# A nanobody against a clostridial protein tyrosine phosphatase

The surface this nanobody covers on its target, a protein tyrosine phosphatase from Clostridia, is made mostly of loops, with a few helical positions alongside. Small and nonpolar side chains make up much of it.

Target sequence (possibly one domain of the protein): MRKLLFICTGNTCRSSLAEVIARRILEERGKEKEVLVSSAGLAAIPGMPASPQAIEVAEQEGLDLKGHQARNATPEGLKEADLILTMTEQHKQMICELVPRIDDKVYTLKEYAADTREEIENNPDIADPFGESVEVYQECYEELKRYVTRAMDKFLEKEPGADSA

Starting nanobody: QVQLQESGGGLVQAGGSLRLSCAASAALANINTPGWYRQAPGKERAAAAAAYRSGGTNAADSVKGRFTISRDNAKNTVYLQMNSLKPEDTAVYYCAAVVVRRGIDEYWGQGTQVTVSS

Numbering runs sequentially along each chain, not by an antibody scheme. All structures and binding effects here are computed, and none is measured. Each design modifies the best one so far, called the reference, and is compared with it. Changes are always in the nanobody.

## Design 1: T33→L

T33 in CDR1 hydrogen-bonds to the backbone of target A43 and rests against target I45. The calculation strongly disfavors leucine, and no reliable pose emerges. Leucine is larger and has no hydroxyl, so it probably suits this polar backbone contact poorly.

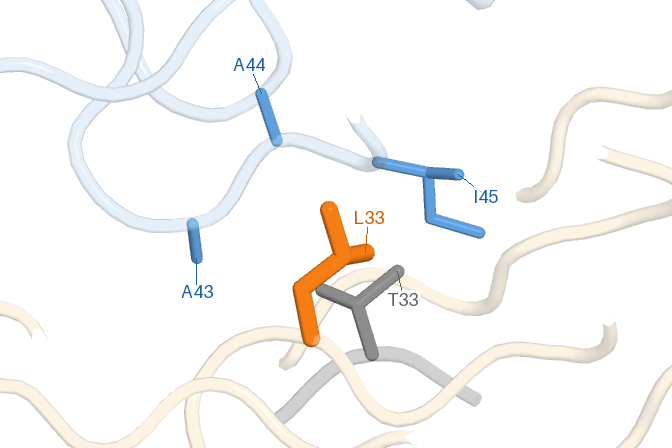
T33→L near target A43, A44 and I45, with the old side chain gray, the new one orange and target residues blue. Throughout, dashed lines are the polar contacts of just the one model drawn; the text follows the consensus of the predictions, so the two can differ.

## Design 2: G35→H + A50→L

G35 in CDR1 grazes target I45, while A50 in CDR2 packs against it. Predicted affinity is far lower, with no dependable model of the complex. Small residues may leave the room I45 needs, though either change could be responsible.

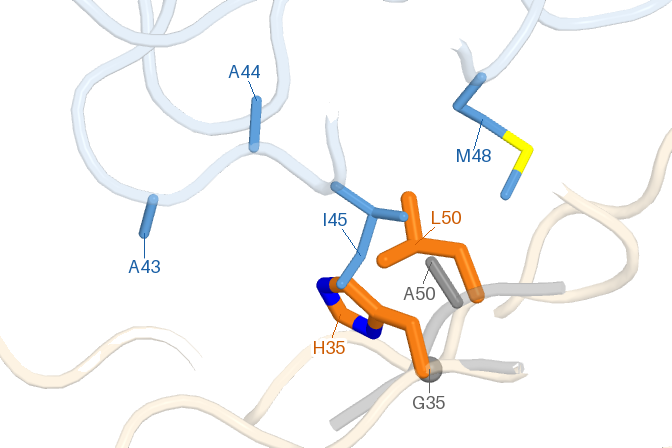
G35→H + A50→L, overlaid on the reference pose near target A43, I45 and M48.

## Design 3: Y52→M

Y52 in CDR2 lies against target G10 and F130. Methionine is predicted to be very damaging, and the pose becomes uncertain. A flexible chain may be a poor substitute for a flat ring over glycine's exposed backbone.

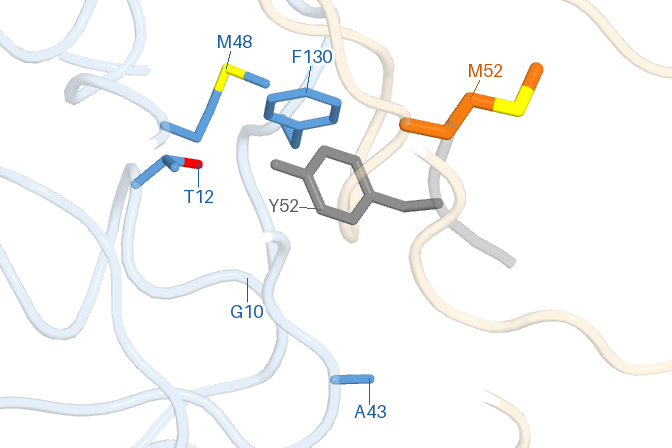
Y52→M, overlaid on the reference pose near target G10, T12 and F130.

## Design 4: I104→L

I104 in CDR3 contacts target L42, N72 and L98. This design ranks far lower and cannot be placed confidently. The two residues share size and hydrophobicity, which suggests that the position of the branch matters.

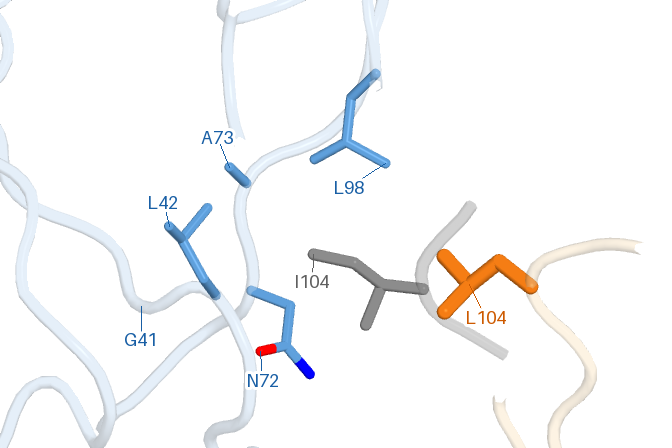
I104→L, overlaid on the reference pose near target L42, N72 and L98.

## Design 5: G56→F

G56 in CDR2 only brushes target F130. Phenylalanine is heavily disfavored by the calculation, leaving no trustworthy pose. Despite the nearby aromatic ring, the loop may need glycine's flexibility or lack room for a large side chain.

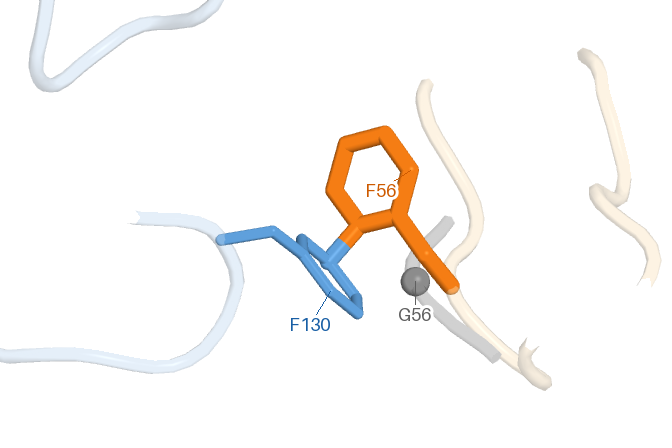
G56→F beside target F130.

## Design 6: G103→A

G103 in CDR3 makes marginal contact with target L98. Alanine is predicted to be advantageous, and this design becomes the reference. The L98 contact stays marginal, while binder N58 gains one with target S51. The local contacts do not explain the gain, though alanine might steady the loop.

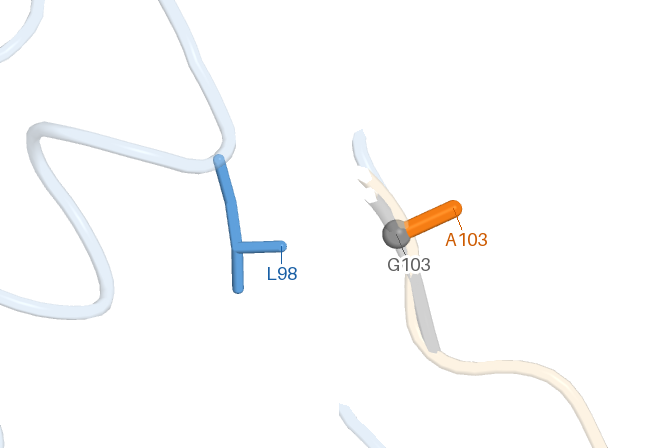
G103→A beside target L98.

## Design 7: T33→M + A103→W

T33 holds target A43 and I45, and the newly adopted A103 skims target L98. The pair ranks much lower, without a credible pose. Losing threonine's hydroxyl could be enough, as design 1 suggests, so tryptophan cannot be judged separately.

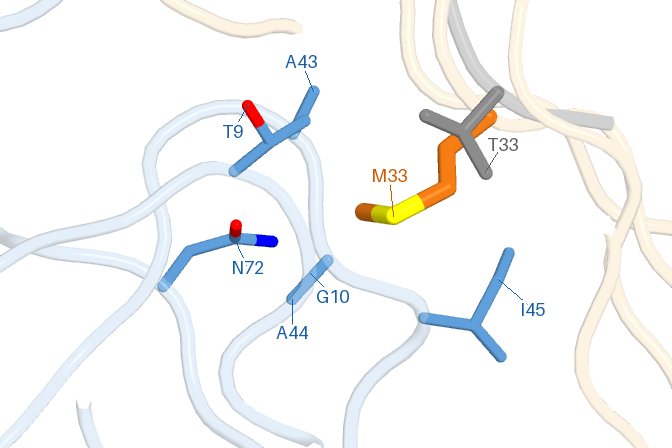
T33→M, overlaid on the reference pose near target A43, I45 and N72.

## Design 8: Y52→F + N58→H

Y52 sits on target G10. N58, also in CDR2, contacts target M48 and S51 and hydrogen-bonds to the P49 backbone. Predicted affinity is much lower, and the docking is unreliable. The cause could be the missing tyrosine hydroxyl, the bulkier histidine or both.

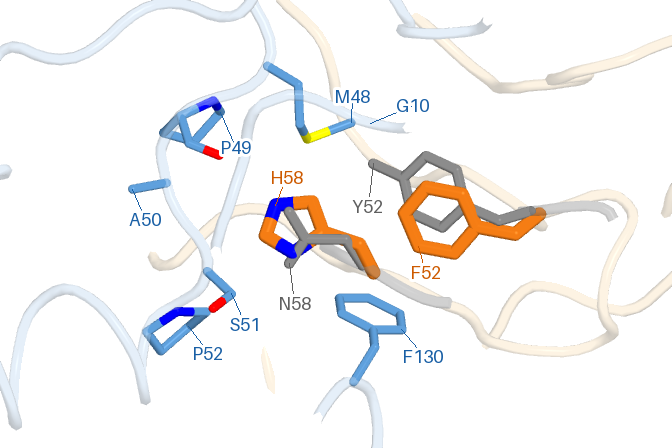
Y52→F + N58→H, overlaid on the reference pose near target G10, M48, P49 and S51.

## Design 9: V100→M

V100 in CDR3 rests on target A43. The calculation strongly disfavors methionine and settles on no convincing pose. Compact, branched valine probably fits here better than a long, mobile side chain.

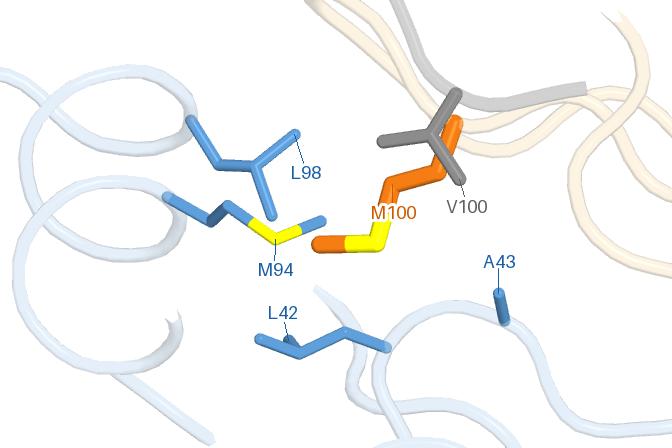
V100→M, overlaid on the reference pose near target L42, A43 and M94.

## Design 10: N58→D

N58 touches target M48 and S51 and bonds to the P49 backbone. Aspartate is favored by the calculation and joins A103 in the reference. D58 keeps M48 but trades the other contacts for packing and a hydrogen bond with target T12. A carboxylate accepts hydrogen bonds well, so this new pairing plausibly explains the gain.

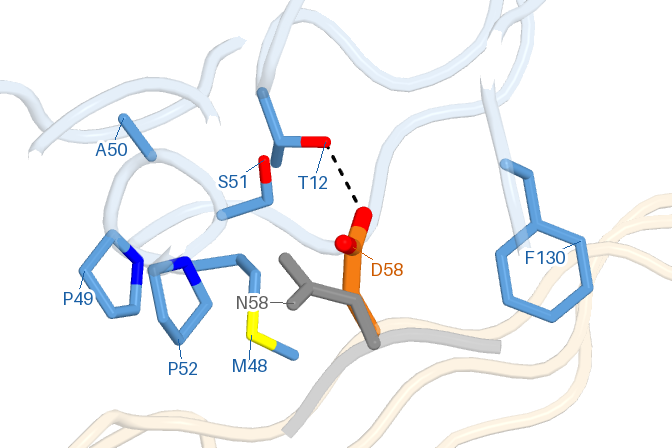
N58→D near target T12, M48, P49 and S51.

## Design 11: D58→Y

D58 hydrogen-bonds to target T12 and packs against it and M48. Tyrosine is predicted to be severely damaging, with no secure pose. It removes the charge and adds a ring where a short polar group seems to fit.

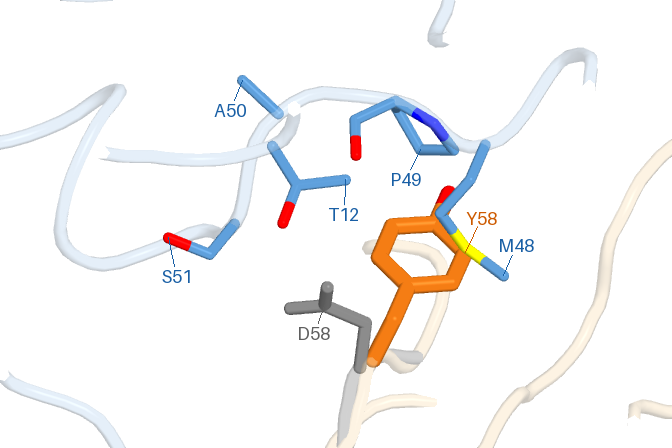
D58→Y, overlaid on the reference pose near target T12, M48 and P49.

## Design 12: R102→G

R102 in CDR3 barely reaches target L98. Glycine is predicted to be tolerated, ranking about level, so the reference keeps arginine. G102 makes similarly faint contact, suggesting that the arginine side chain contributes little.

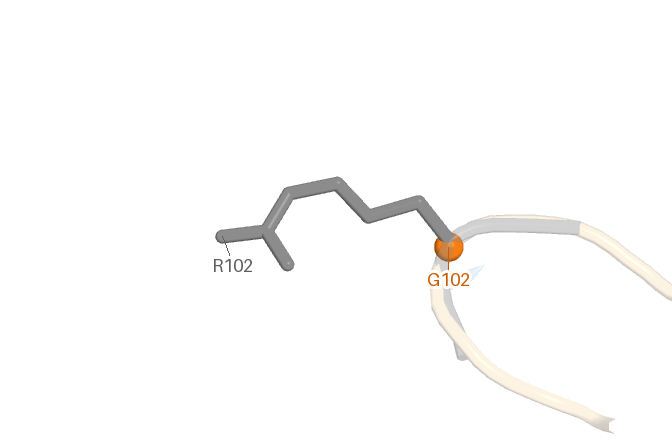
R102→G, with no target residue close enough to be drawn.

## Design 13: T33→L + Y52→Q

T33 engages target A43 and I45, and Y52 covers target G10. This combination ranks far lower and lacks a reliable pose. T33→L was already disfavored alone, so little can be concluded about glutamine.

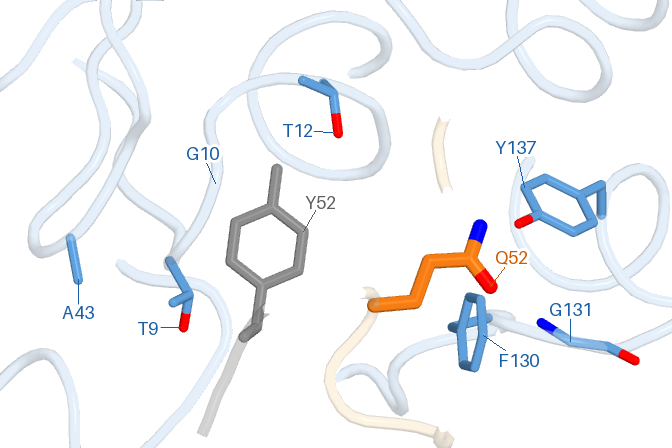
Y52→Q, overlaid on the reference pose near target G10, T12 and F130.

## Design 14: A59→P

A59 in CDR2 lightly touches target M48 and P52. With proline, predicted affinity is far lower and the placement doubtful. Proline restricts the backbone and removes its amide hydrogen, which could distort the segment carrying binder D58.

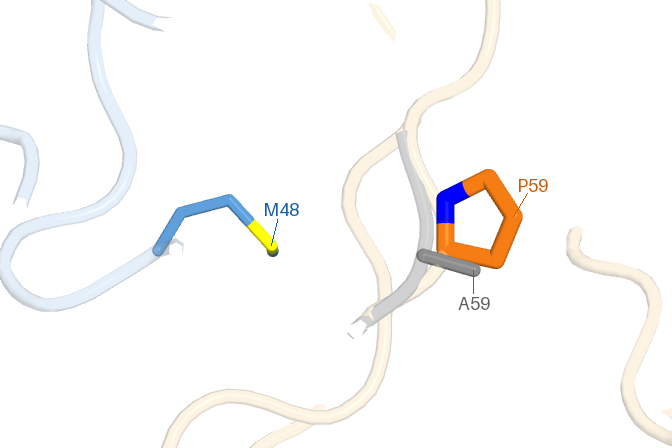
A59→P, overlaid on the reference pose near target M48.

## Design 15: R102→K + I104→R

R102 is at the fringe of target L98, while I104 packs against target L42, N72 and L98. The pair is predicted to be highly damaging and gives no dependable pose. I104→R is the likelier cause, since position 102 tolerates even glycine and arginine brings charge to a largely nonpolar patch.

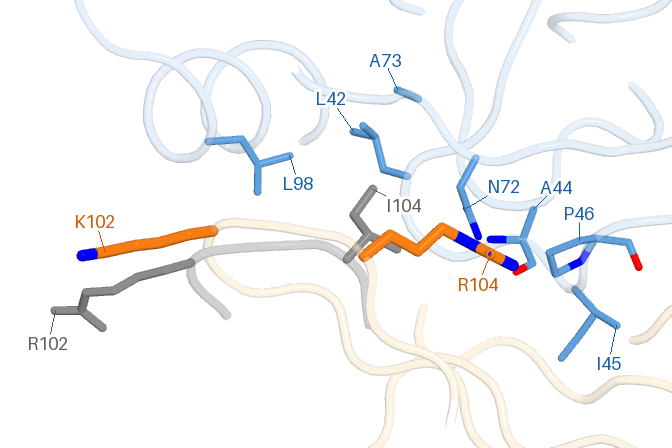
R102→K + I104→R, overlaid on the reference pose near target L42, N72 and L98.

## Design 16: G56→I + E106→S

G56 grazes target F130. E106 in CDR3 lies on target P46 and hydrogen-bonds to target N72. The calculation heavily disfavors this design, whose pose is uncertain. Bulk at 56 may again be the problem, or serine may be too short to cover P46.

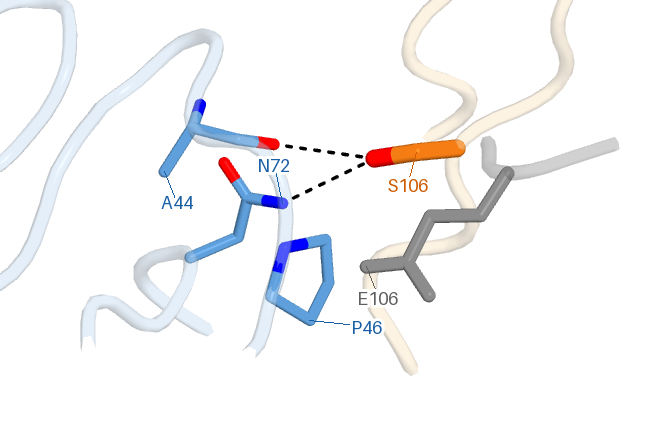
E106→S near target A44, P46 and N72.

## Design 17: P34→A + E106→M

P34 in CDR1 just brushes target I45, and E106 contacts target P46 and N72. Predicted affinity is higher, and both changes enter the reference. A34 still only brushes I45, while M106 keeps P46 and loses the N72 hydrogen bond, which is evidently dispensable here. Methionine may suit the nonpolar proline ring, or alanine may relax CDR1, but neither change is tested alone.

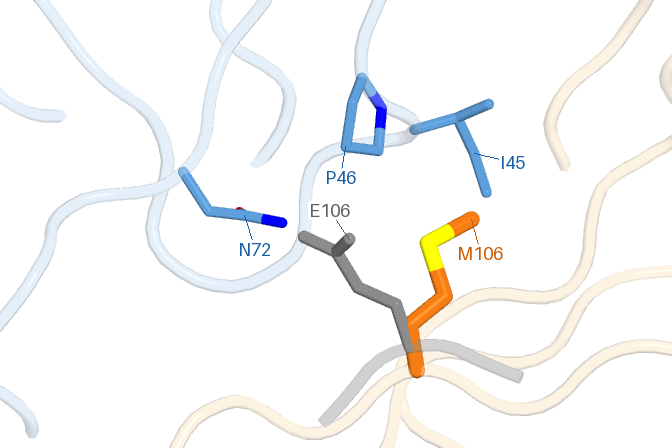
E106→M near target I45, P46 and N72.

## Design 18: G35→L + A59→W

G35 lies at the edge of target I45, and A59 at the edge of target M48 and P52. The design ranks much lower, with no convincing pose. Both changes add considerable bulk, and either could disturb the interface or the nanobody's own packing.

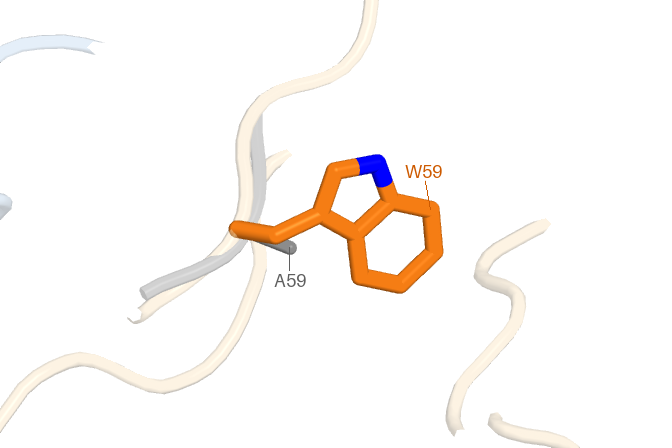
A59→W, overlaid on the reference pose, with no target residue close enough to be drawn.

## The best design and what the predictions favor

Design 17 is the best overall, carrying P34→A + N58→D + G103→A + E106→M. It ranks far higher than the starting nanobody, and its interface is predicted with confidence.

Final nanobody: QVQLQESGGGLVQAGGSLRLSCAASAALANINTAGWYRQAPGKERAAAAAAYRSGGTDAADSVKGRFTISRDNAKNTVYLQMNSLKPEDTAVYYCAAVVVRRAIDMYWGQGTQVTVSS

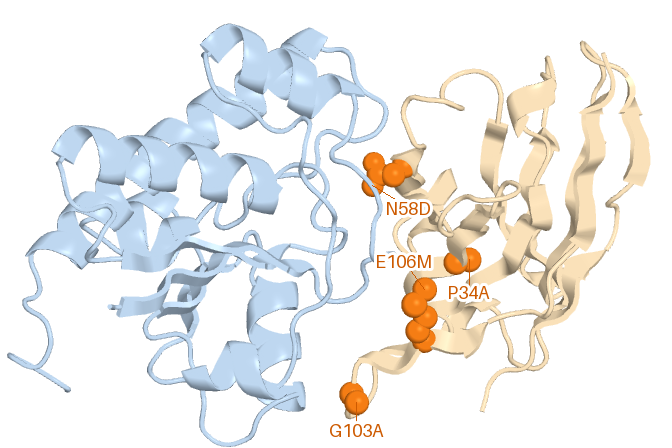
The whole final complex, with the target pale blue, the nanobody pale orange and side chains that differ from the start as orange spheres.

The target's loop from L42 to P49 carries much of the modelled interface. Binder T33 and Y37 hydrogen-bond to its backbone at A43 and P46, and both join binder A50 around target I45. Binder V98 and V100 cover target A43, with V100 also reaching M94, while binder A47 and A60 meet target M48 and P49. Here the predictions favor backbone hydrogen bonds surrounded by compact nonpolar side chains.

On one flank, they favor binder Y52 over target G10 and a short acidic residue at 58 to pair with target T12. Binder T57 and K64 add contacts with target F130 and P52. On the other flank, they favor isoleucine at 104 against target L42, N72 and L98, alanine over glycine at 103, and methionine at 106 over target P46, at least alongside A34. Binder position 102 appears to need no side chain.

The predictions argue against longer hydrophobic residues at binder positions 33 and 100, bulk at 56 and 58, proline at 59, and even the conservative leucine at 104. Enlarging 35 or 50 also looks risky, although the evidence comes only from paired changes. On this surface, a light contact should not be taken to mean there is room for a large side chain.